# A minibinder against an Actinomycetes LysR family transcriptional regulator

Target sequence, possibly a single domain of the regulator: MDLNLLKGLDALLEHRSVQDAAAQLGLTQPAVSRILARLRTATGDAILVRAGREMVPTGRALELRDEVRDLVARAESVLAPRRRPRSCDVVARVHRPLPRRVPVGGRADPRTDGG

Starting binder, 82 residues: MARRPRPDEFDDDDLLTLALDFPPEFREVFLDLLEEFDGRLTPEIRRALYNAYYDYQEGGTPKLRAFRRAMRRYRREFKRRL

Computed backbone of the complex, before any changes:
Amino acid sequence: MDLNLLKGLDALLEHRSVQDAAAQLGLTQPAVSRILARLRTATGDAILVRAGREMVPTGRALELRDEVRDLVARAESVLAPRRRPRSCDVVARVHRPLPRRVPVGGRADPRTDGG
Amino acid sequence: MARRPRPDEFDDDDLLTLALDFPPEFREVFLDLLEEFDGRLTPEIRRALYNAYYDYQEGGTPKLRAFRRAMRRYRREFKRRL
Repeated sequence: MDLNLLKGLDALLEHRSVQDAAAQLGLTQPAVSRILARLRTATGDAILVRAGREMVPTGRALELRDEVRDLVARAESVLAPRRRPRSCDVVARVHRPLPRRVPVGGRADPRTDGG
Repeated sequence: MARRPRPDEFDDDDLLTLALDFPPEFREVFLDLLEEFDGRLTPEIRRALYNAYYDYQEGGTPKLRAFRRAMRRYRREFKRRL
């Protein structure tokens, strides 16, 4: 499983274009074409197909989109350079641990704004 | 018989994905050529890929041998011009 494969999927689904995905990723167009070929082999799905004069994602690709975007964002966060000597974020956990997601849109707290 | 679209009716994204339907040895020749030219499709390569795609749909793998031969000739000729 290649991180560039996941980043390629995210860019391809966002732009629906090998050319535009390549520009965003800083890769050549043939490199992105090879990524699409590998995605097709790995998923068994076409991922991006021609519909008339446009390229559109498959239904399978759309189902994976949110998960792949989340994985790419997490990977980039882990690899992002931290300016301080790696102690700032580790010791800044004062009030609440931030690692949990807040499901604000669910049926959790029925708090109203105008209330 | 279905009407073949003209080469200008395929944009570069269509052609880059159409090449993925080829067997790997033919696809790699095409992609190697594009890598050498920084991923830009020339009108000649676009026409060759478009013709090969439709010829392949009708005649199968033997048509791709002619495409491979043509692409290797283009690659050699472009090197001479550079």

The site centred on a target helix carrying Q29, P30, S33, R34, L36, A37 and R40. It also took in the target's S17, V18 and Q19, and strands bearing R50 and M55. The starting binder met this surface mainly through helices 1 and 2, laying leucines against the nonpolar patches and acidic residues against the arginines.

Every structure described here, and every gain, loss or tie, was computed rather than measured. Each variant was built on the best design up to that point, called the parent, and all mutations were in the binder.

## The N-terminal loop and the helical face

The first variant carried P5L, at a loop proline that had no steady contact with the target. In the prediction, it looked like a wash, and the parent was kept. The leucine only grazed target R50, probably too lightly to matter.

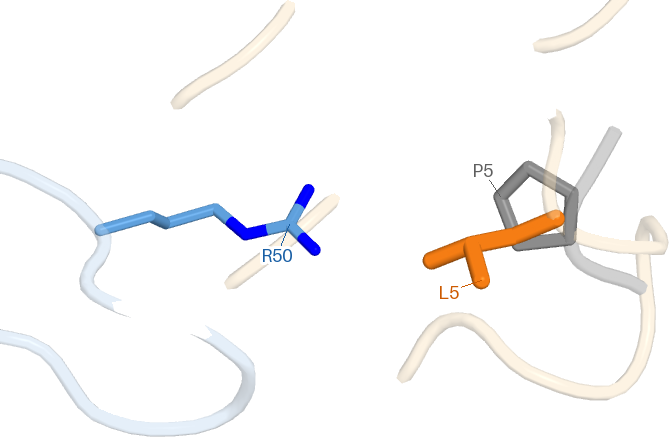
P5L beside target R50, with the old side chain in gray, the new one in orange and the target in blue. Each close-up shows one of several predicted models, with close polar atoms joined by dashes; the text goes by what most predictions agree on, which may be fewer bonds.

The next variant combined L31H, L34N and G39H. In helix 2, binder L31 had rested on target P30 and R34, and binder L34 on P30, while G39 in the following loop brushed target Q29. The takeaway was that predicted binding deteriorated, so the set was dropped. The variant could not be placed on the target with confidence. Putting polar side chains over the nonpolar ring of P30 was a plausible cause, although no mutation was tested alone.

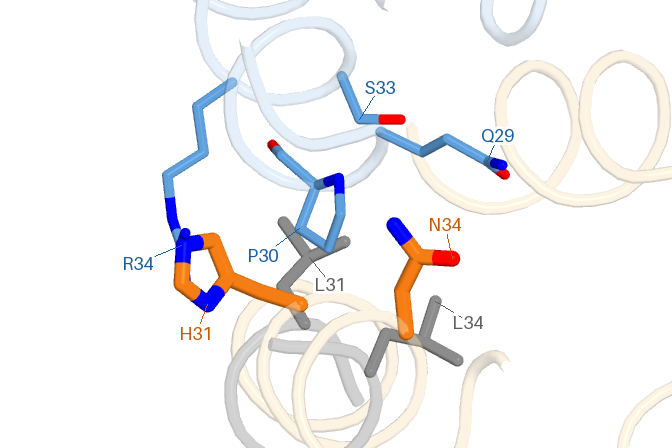
L31H and L34N, overlaid on the parent's pose, with target Q29, P30, S33 and R34.

L16Y, T17I and L20A came together in helix 1. L16 had lain against target V18 and Q29, T17 against M55, and L20 against S33, L36, A37 and R40. Compared with the parent, the trio was predicted to enhance affinity, and it was carried forward.

Y16 kept the old contacts and added target P30 and S33, with a backbone hydrogen bond to S33. I17 reached target V18, L36 and M55 and made a backbone hydrogen bond to R40, while A20 sat on L36 and A37. Elsewhere, binder P5 met target R50 and binder R27 met target A37, but D32 lost its salt bridge to target R34 and E35 its hydrogen bond to target T28. A smaller residue at 20 may have let the helix settle while its neighbours buried more surface, though the credit could not be divided.

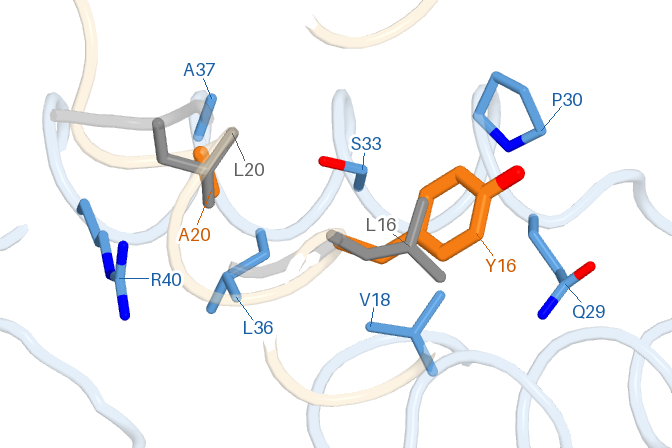
L16Y and L20A among target V18, Q29, P30, S33, L36, A37 and R40.

## The edges at target S17 and R50

D13M replaced a helix 1 aspartate that had nestled against target S17, V18 and Q19, hydrogen bonding to S17 and to the backbone of the other two. The mutant looked no better or worse in predicted binding and was not kept. Methionine gave up those bonds and leaned on target R50 instead, a new contact that may have offset the loss.

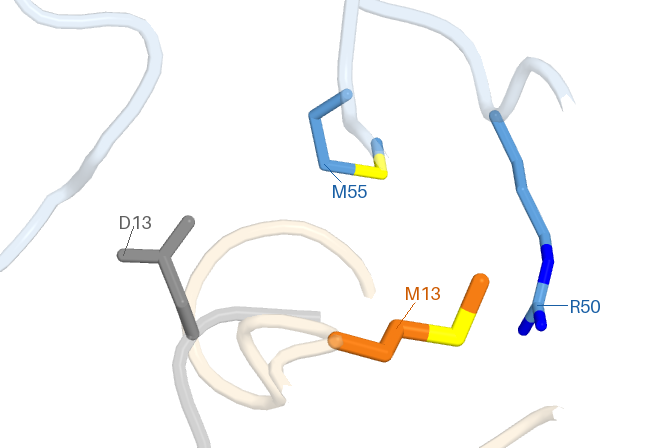
D13M with target R50 and M55, the parent overlaid on the variant's pose.

P5L was then tried on the current parent, in which the proline already touched target R50. This time the takeaway was that computed binding improved, and L5 was retained. Leucine also lay against R50, so the contacts alone did not explain the gain. One reading was that the helix 1 mutations had brought the loop close enough for leucine to cover the arginine's nonpolar stem, giving the same mutation a different value in a different parent.

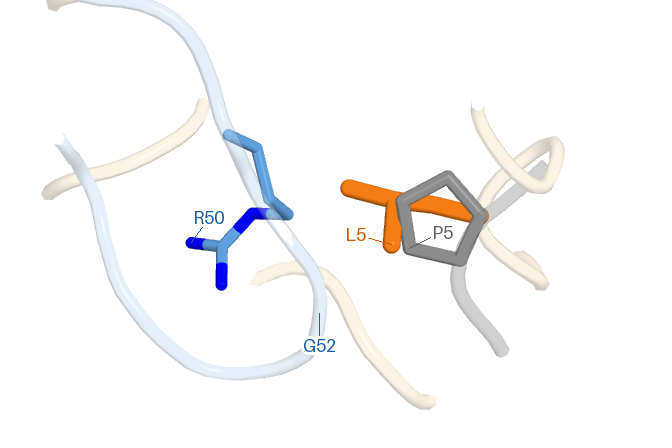
P5L near target R50 and G52.

D13E lengthened the aspartate, which still hydrogen bonded to target S17 and the backbone of V18 and Q19. Relative to the parent, it was predicted to reduce affinity and was discarded. Glutamate made the same contacts, and binder D14 gained one with target R50, so no lost interaction accounted for the result. Holding a longer, more flexible side chain in the same bonds may have carried a cost.

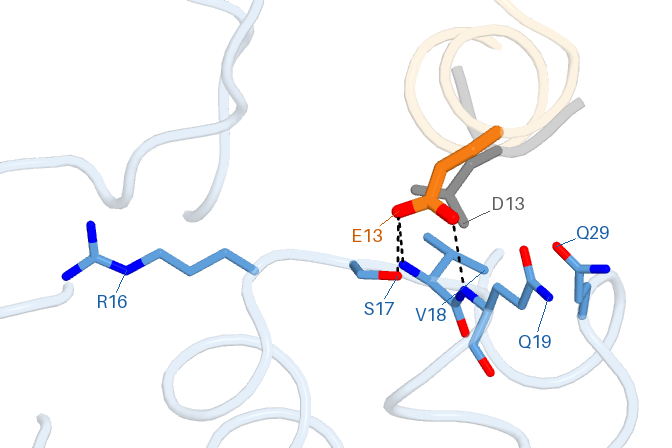
D13E beside target R16, S17, V18, Q19 and Q29.

## Along the central target helix

D13V, Y16A and I17V altered helix 1 together. D13 had supplied the hydrogen bonds around target S17, Y16 had covered target V18, Q29, P30 and S33, and I17 had contacted V18, L36 and M55. Frankly, the modelled mutant looked like a large step backward, and the parent stood. No reliable binding pose emerged. Shrinking two packing side chains while removing a polar one probably stripped too much from the interface, but their separate effects were unknown.

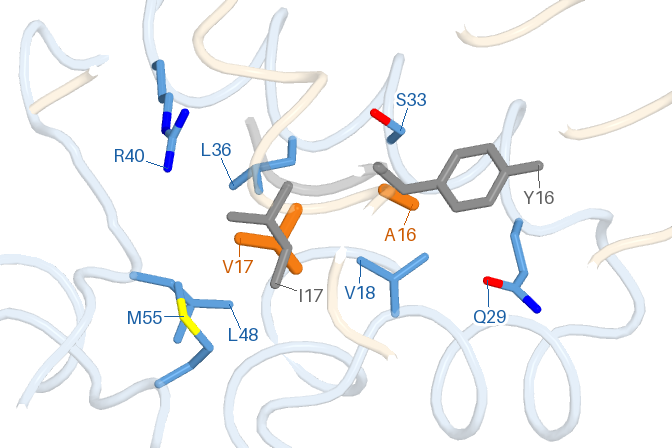
I17V and Y16A with target V18, Q29, S33, L36, R40 and M55.

A20W put the largest side chain where alanine had been tucked against target L36, A37 and, in this parent, R40. The upshot was that predicted binding deteriorated sharply, so A20 stayed. The variant had no dependable pose, most likely because an indole ring could not fit where the binder and target helices ran so close.

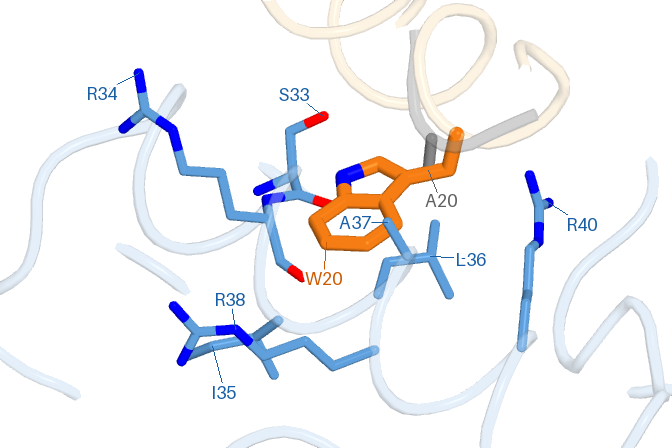
A20W, overlaid on the parent's pose, against the target helix around S33, L36, A37 and R40.

E28F replaced a helix 2 glutamate that had formed a salt bridge with target R34. Set against the parent, it was predicted to reduce affinity greatly and was rejected. Again the binder could not be confidently positioned. Phenylalanine offered the arginine no countercharge, which suggested that this ion pair helped hold helix 2 in place.

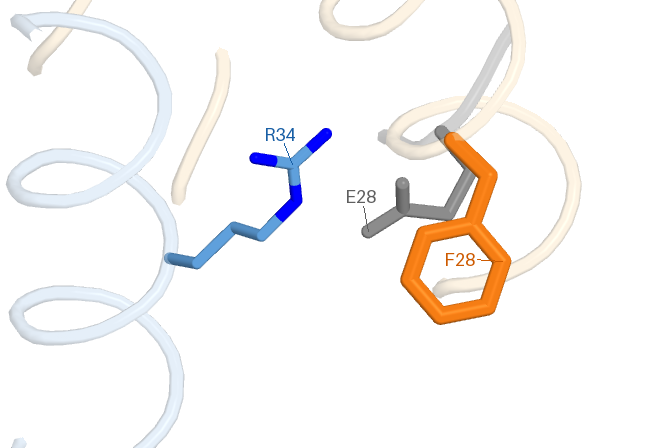
E28F opposite target R34.

## The loops and the helix 2 contact at target A37

M1P, D13N and D38R formed the next variant. M1 had made no lasting contact, D13 had held its hydrogen bonds around target S17, and D38 had only skimmed target Q29. This mutant looked like an improvement in the prediction and became the parent. P1 remained free of the target and R38 still skimmed Q29. N13 touched target S17 and kept a hydrogen bond to the V18 backbone. These sparser contacts did not explain the gain, and no single mutation could claim it.

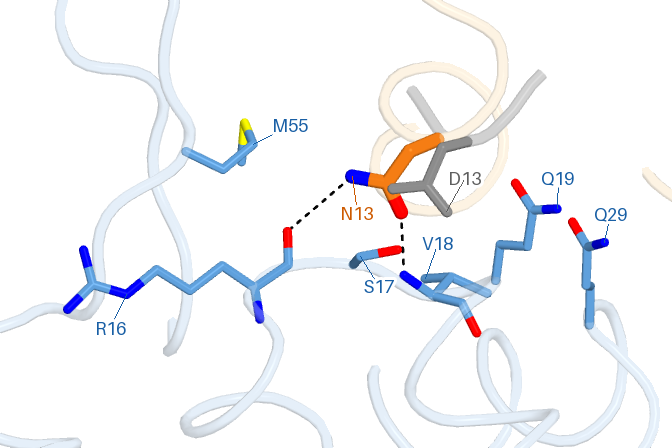
D13N with target S17, V18, Q19 and nearby residues.

R27I changed a helix 2 arginine that had rested on target A37. Here computed binding held steady, and the parent was unchanged. Isoleucine contacted target R34 instead of A37, while binder A20 gained packing against target R40 and binder E28 against R34. The exchange appeared to be roughly even.

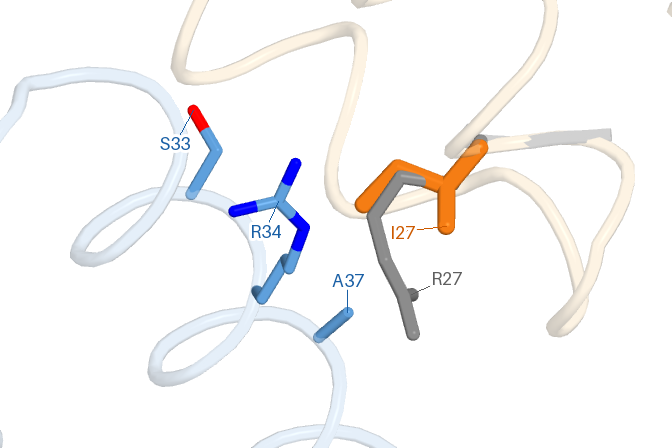
R27I with target S33, R34 and A37, the parent overlaid on the variant's pose.

F10W enlarged a loop phenylalanine that by now only brushed target R50. Compared with the parent, it was predicted to preserve affinity, and it was not adopted. Tryptophan found no steady contact, suggesting that this position contributed little in this parent.

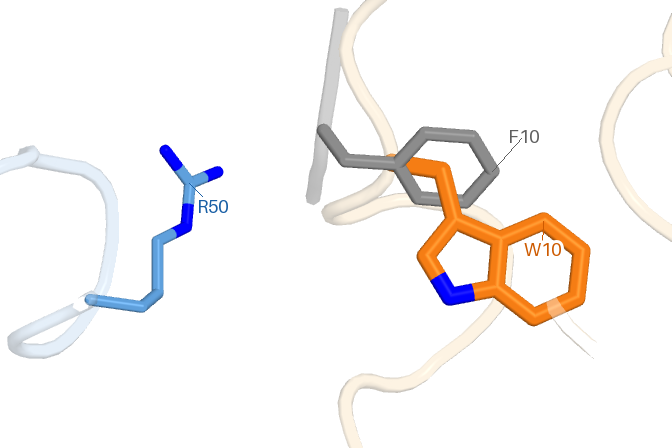
F10W near target R50.

R27M again replaced the arginine lying on target A37. In the model it looked like a step forward, and it was carried on. Methionine touched both target R34 and A37, whereas arginine and isoleucine had each reached only one. Its flexible, unbranched chain probably let it span the two without bringing a positive charge near R34.

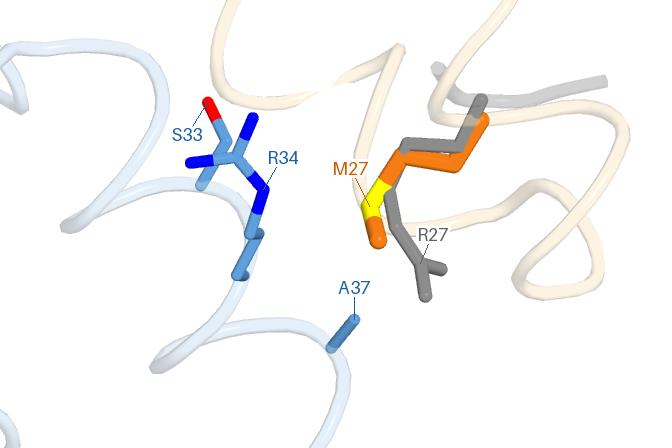
R27M with target S33, R34 and A37.

## The target strands and the binder's outer positions

L18Y, E58Y and R69A changed residues in helices 1, 3 and 4, none of which had steadily touched the target. The takeaway was that predicted binding improved, and all three entered the parent. Y18 hydrogen bonded to target R50 and lay against M55, which binder D14 now touched too. Y58 and A69 stayed out of contact. Y18, with a ring for packing and a hydroxyl for bonding, was the likeliest contributor, but it was not tested alone.

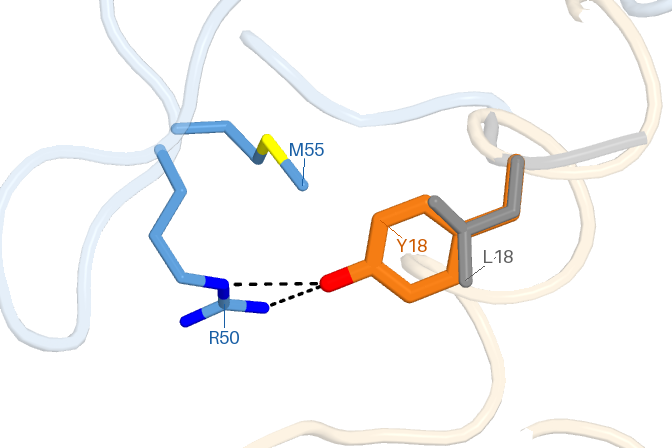
L18Y beside target R50 and M55.

R40K, Y74L and R76E altered the binder's own R40, in a loop, and two helix 4 residues, all without stable target contacts. The set was expected to leave affinity near the parent's and was not kept. None of the new residues engaged the target, consistent with the tie. Binder Y18 lost its packing against target M55 at no apparent net cost.

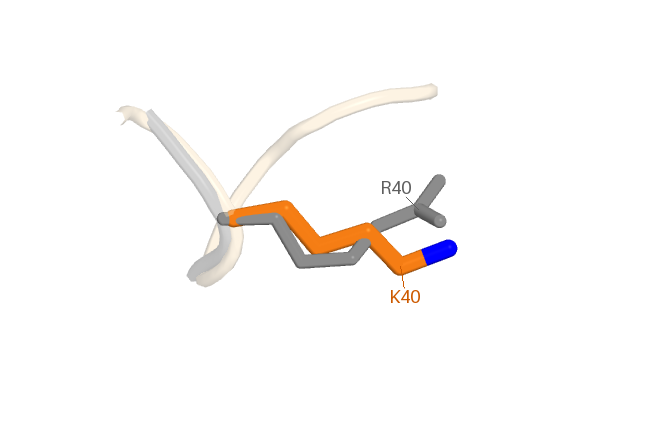
Binder R40K, the parent overlaid on the variant's pose, with no target residue near enough to draw.

K63S shortened a loop lysine that had no regular contact with the target. Honestly, the prediction looked like a wash, and K63 stayed. Serine made no steady contact either, so the position was probably too remote to matter.

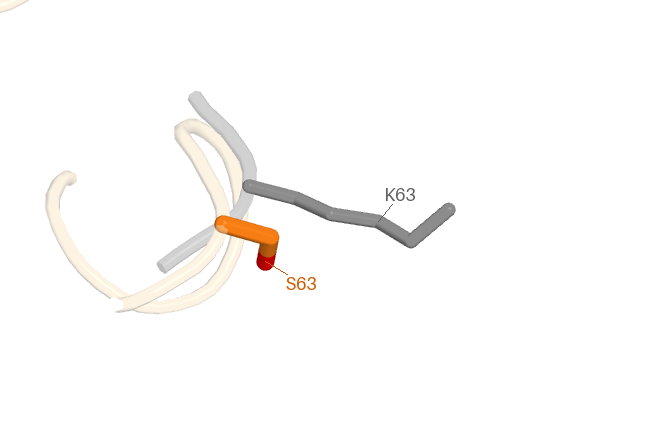
K63S, with no target residue close enough to show.

## The interface as a whole

The best design was the variant that introduced L18Y, E58Y and R69A, having inherited M1P, P5L, D13N, L16Y, T17I, L20A, R27M and D38R. It was predicted to bind far better than the starting binder, with a confidently modelled interface.

Its sequence: PARRLRPDEFDDNDLYIYAADFPPEFMEVFLDLLEEFRGRLTPEIRRALYNAYYDYQYGGTPKLRAFRAAMRRYRREFKRRL

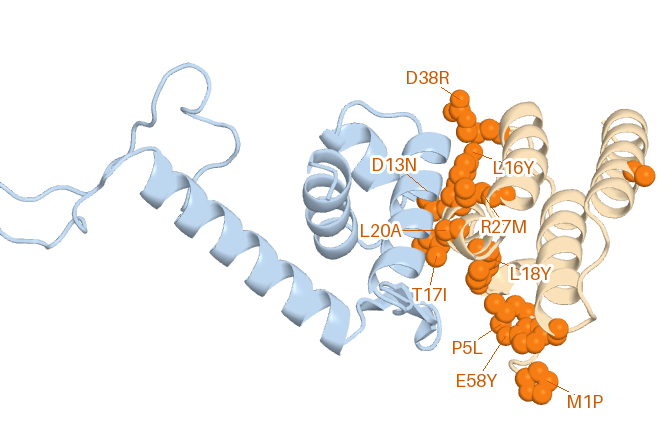
The final complex, with the target in pale blue, the binder in pale orange and side chains changed from the start as orange spheres.

The predictions favored a close nonpolar fit along binder helix 1: tyrosine at 16 over target V18, Q29 and P30, isoleucine at 17 against L36 and M55, and a small residue at 20 against L36 and A37. On helix 2, they favored methionine at 27 across target R34 and A37, with leucine retained at 31 over P30. Acidic binder residues met the target's arginines, D14 pairing with R50, D21 with R40 and E28 with R34, although only E28 was tested.

At the edges, the favored design placed leucine at 5 and tyrosine at 18 against target R50, and asparagine at 13, which ended up hydrogen bonded to target Q19. Position 13 did not appear to need a charge.

The predictions argued against bulk at 20, phenylalanine in place of the acid at 28, and glutamate at 13. Combined mutations also cautioned against trimming 16 and 17 or making 31 and 34 polar. Variants confined to positions that stayed clear of the target left predicted binding about where it was.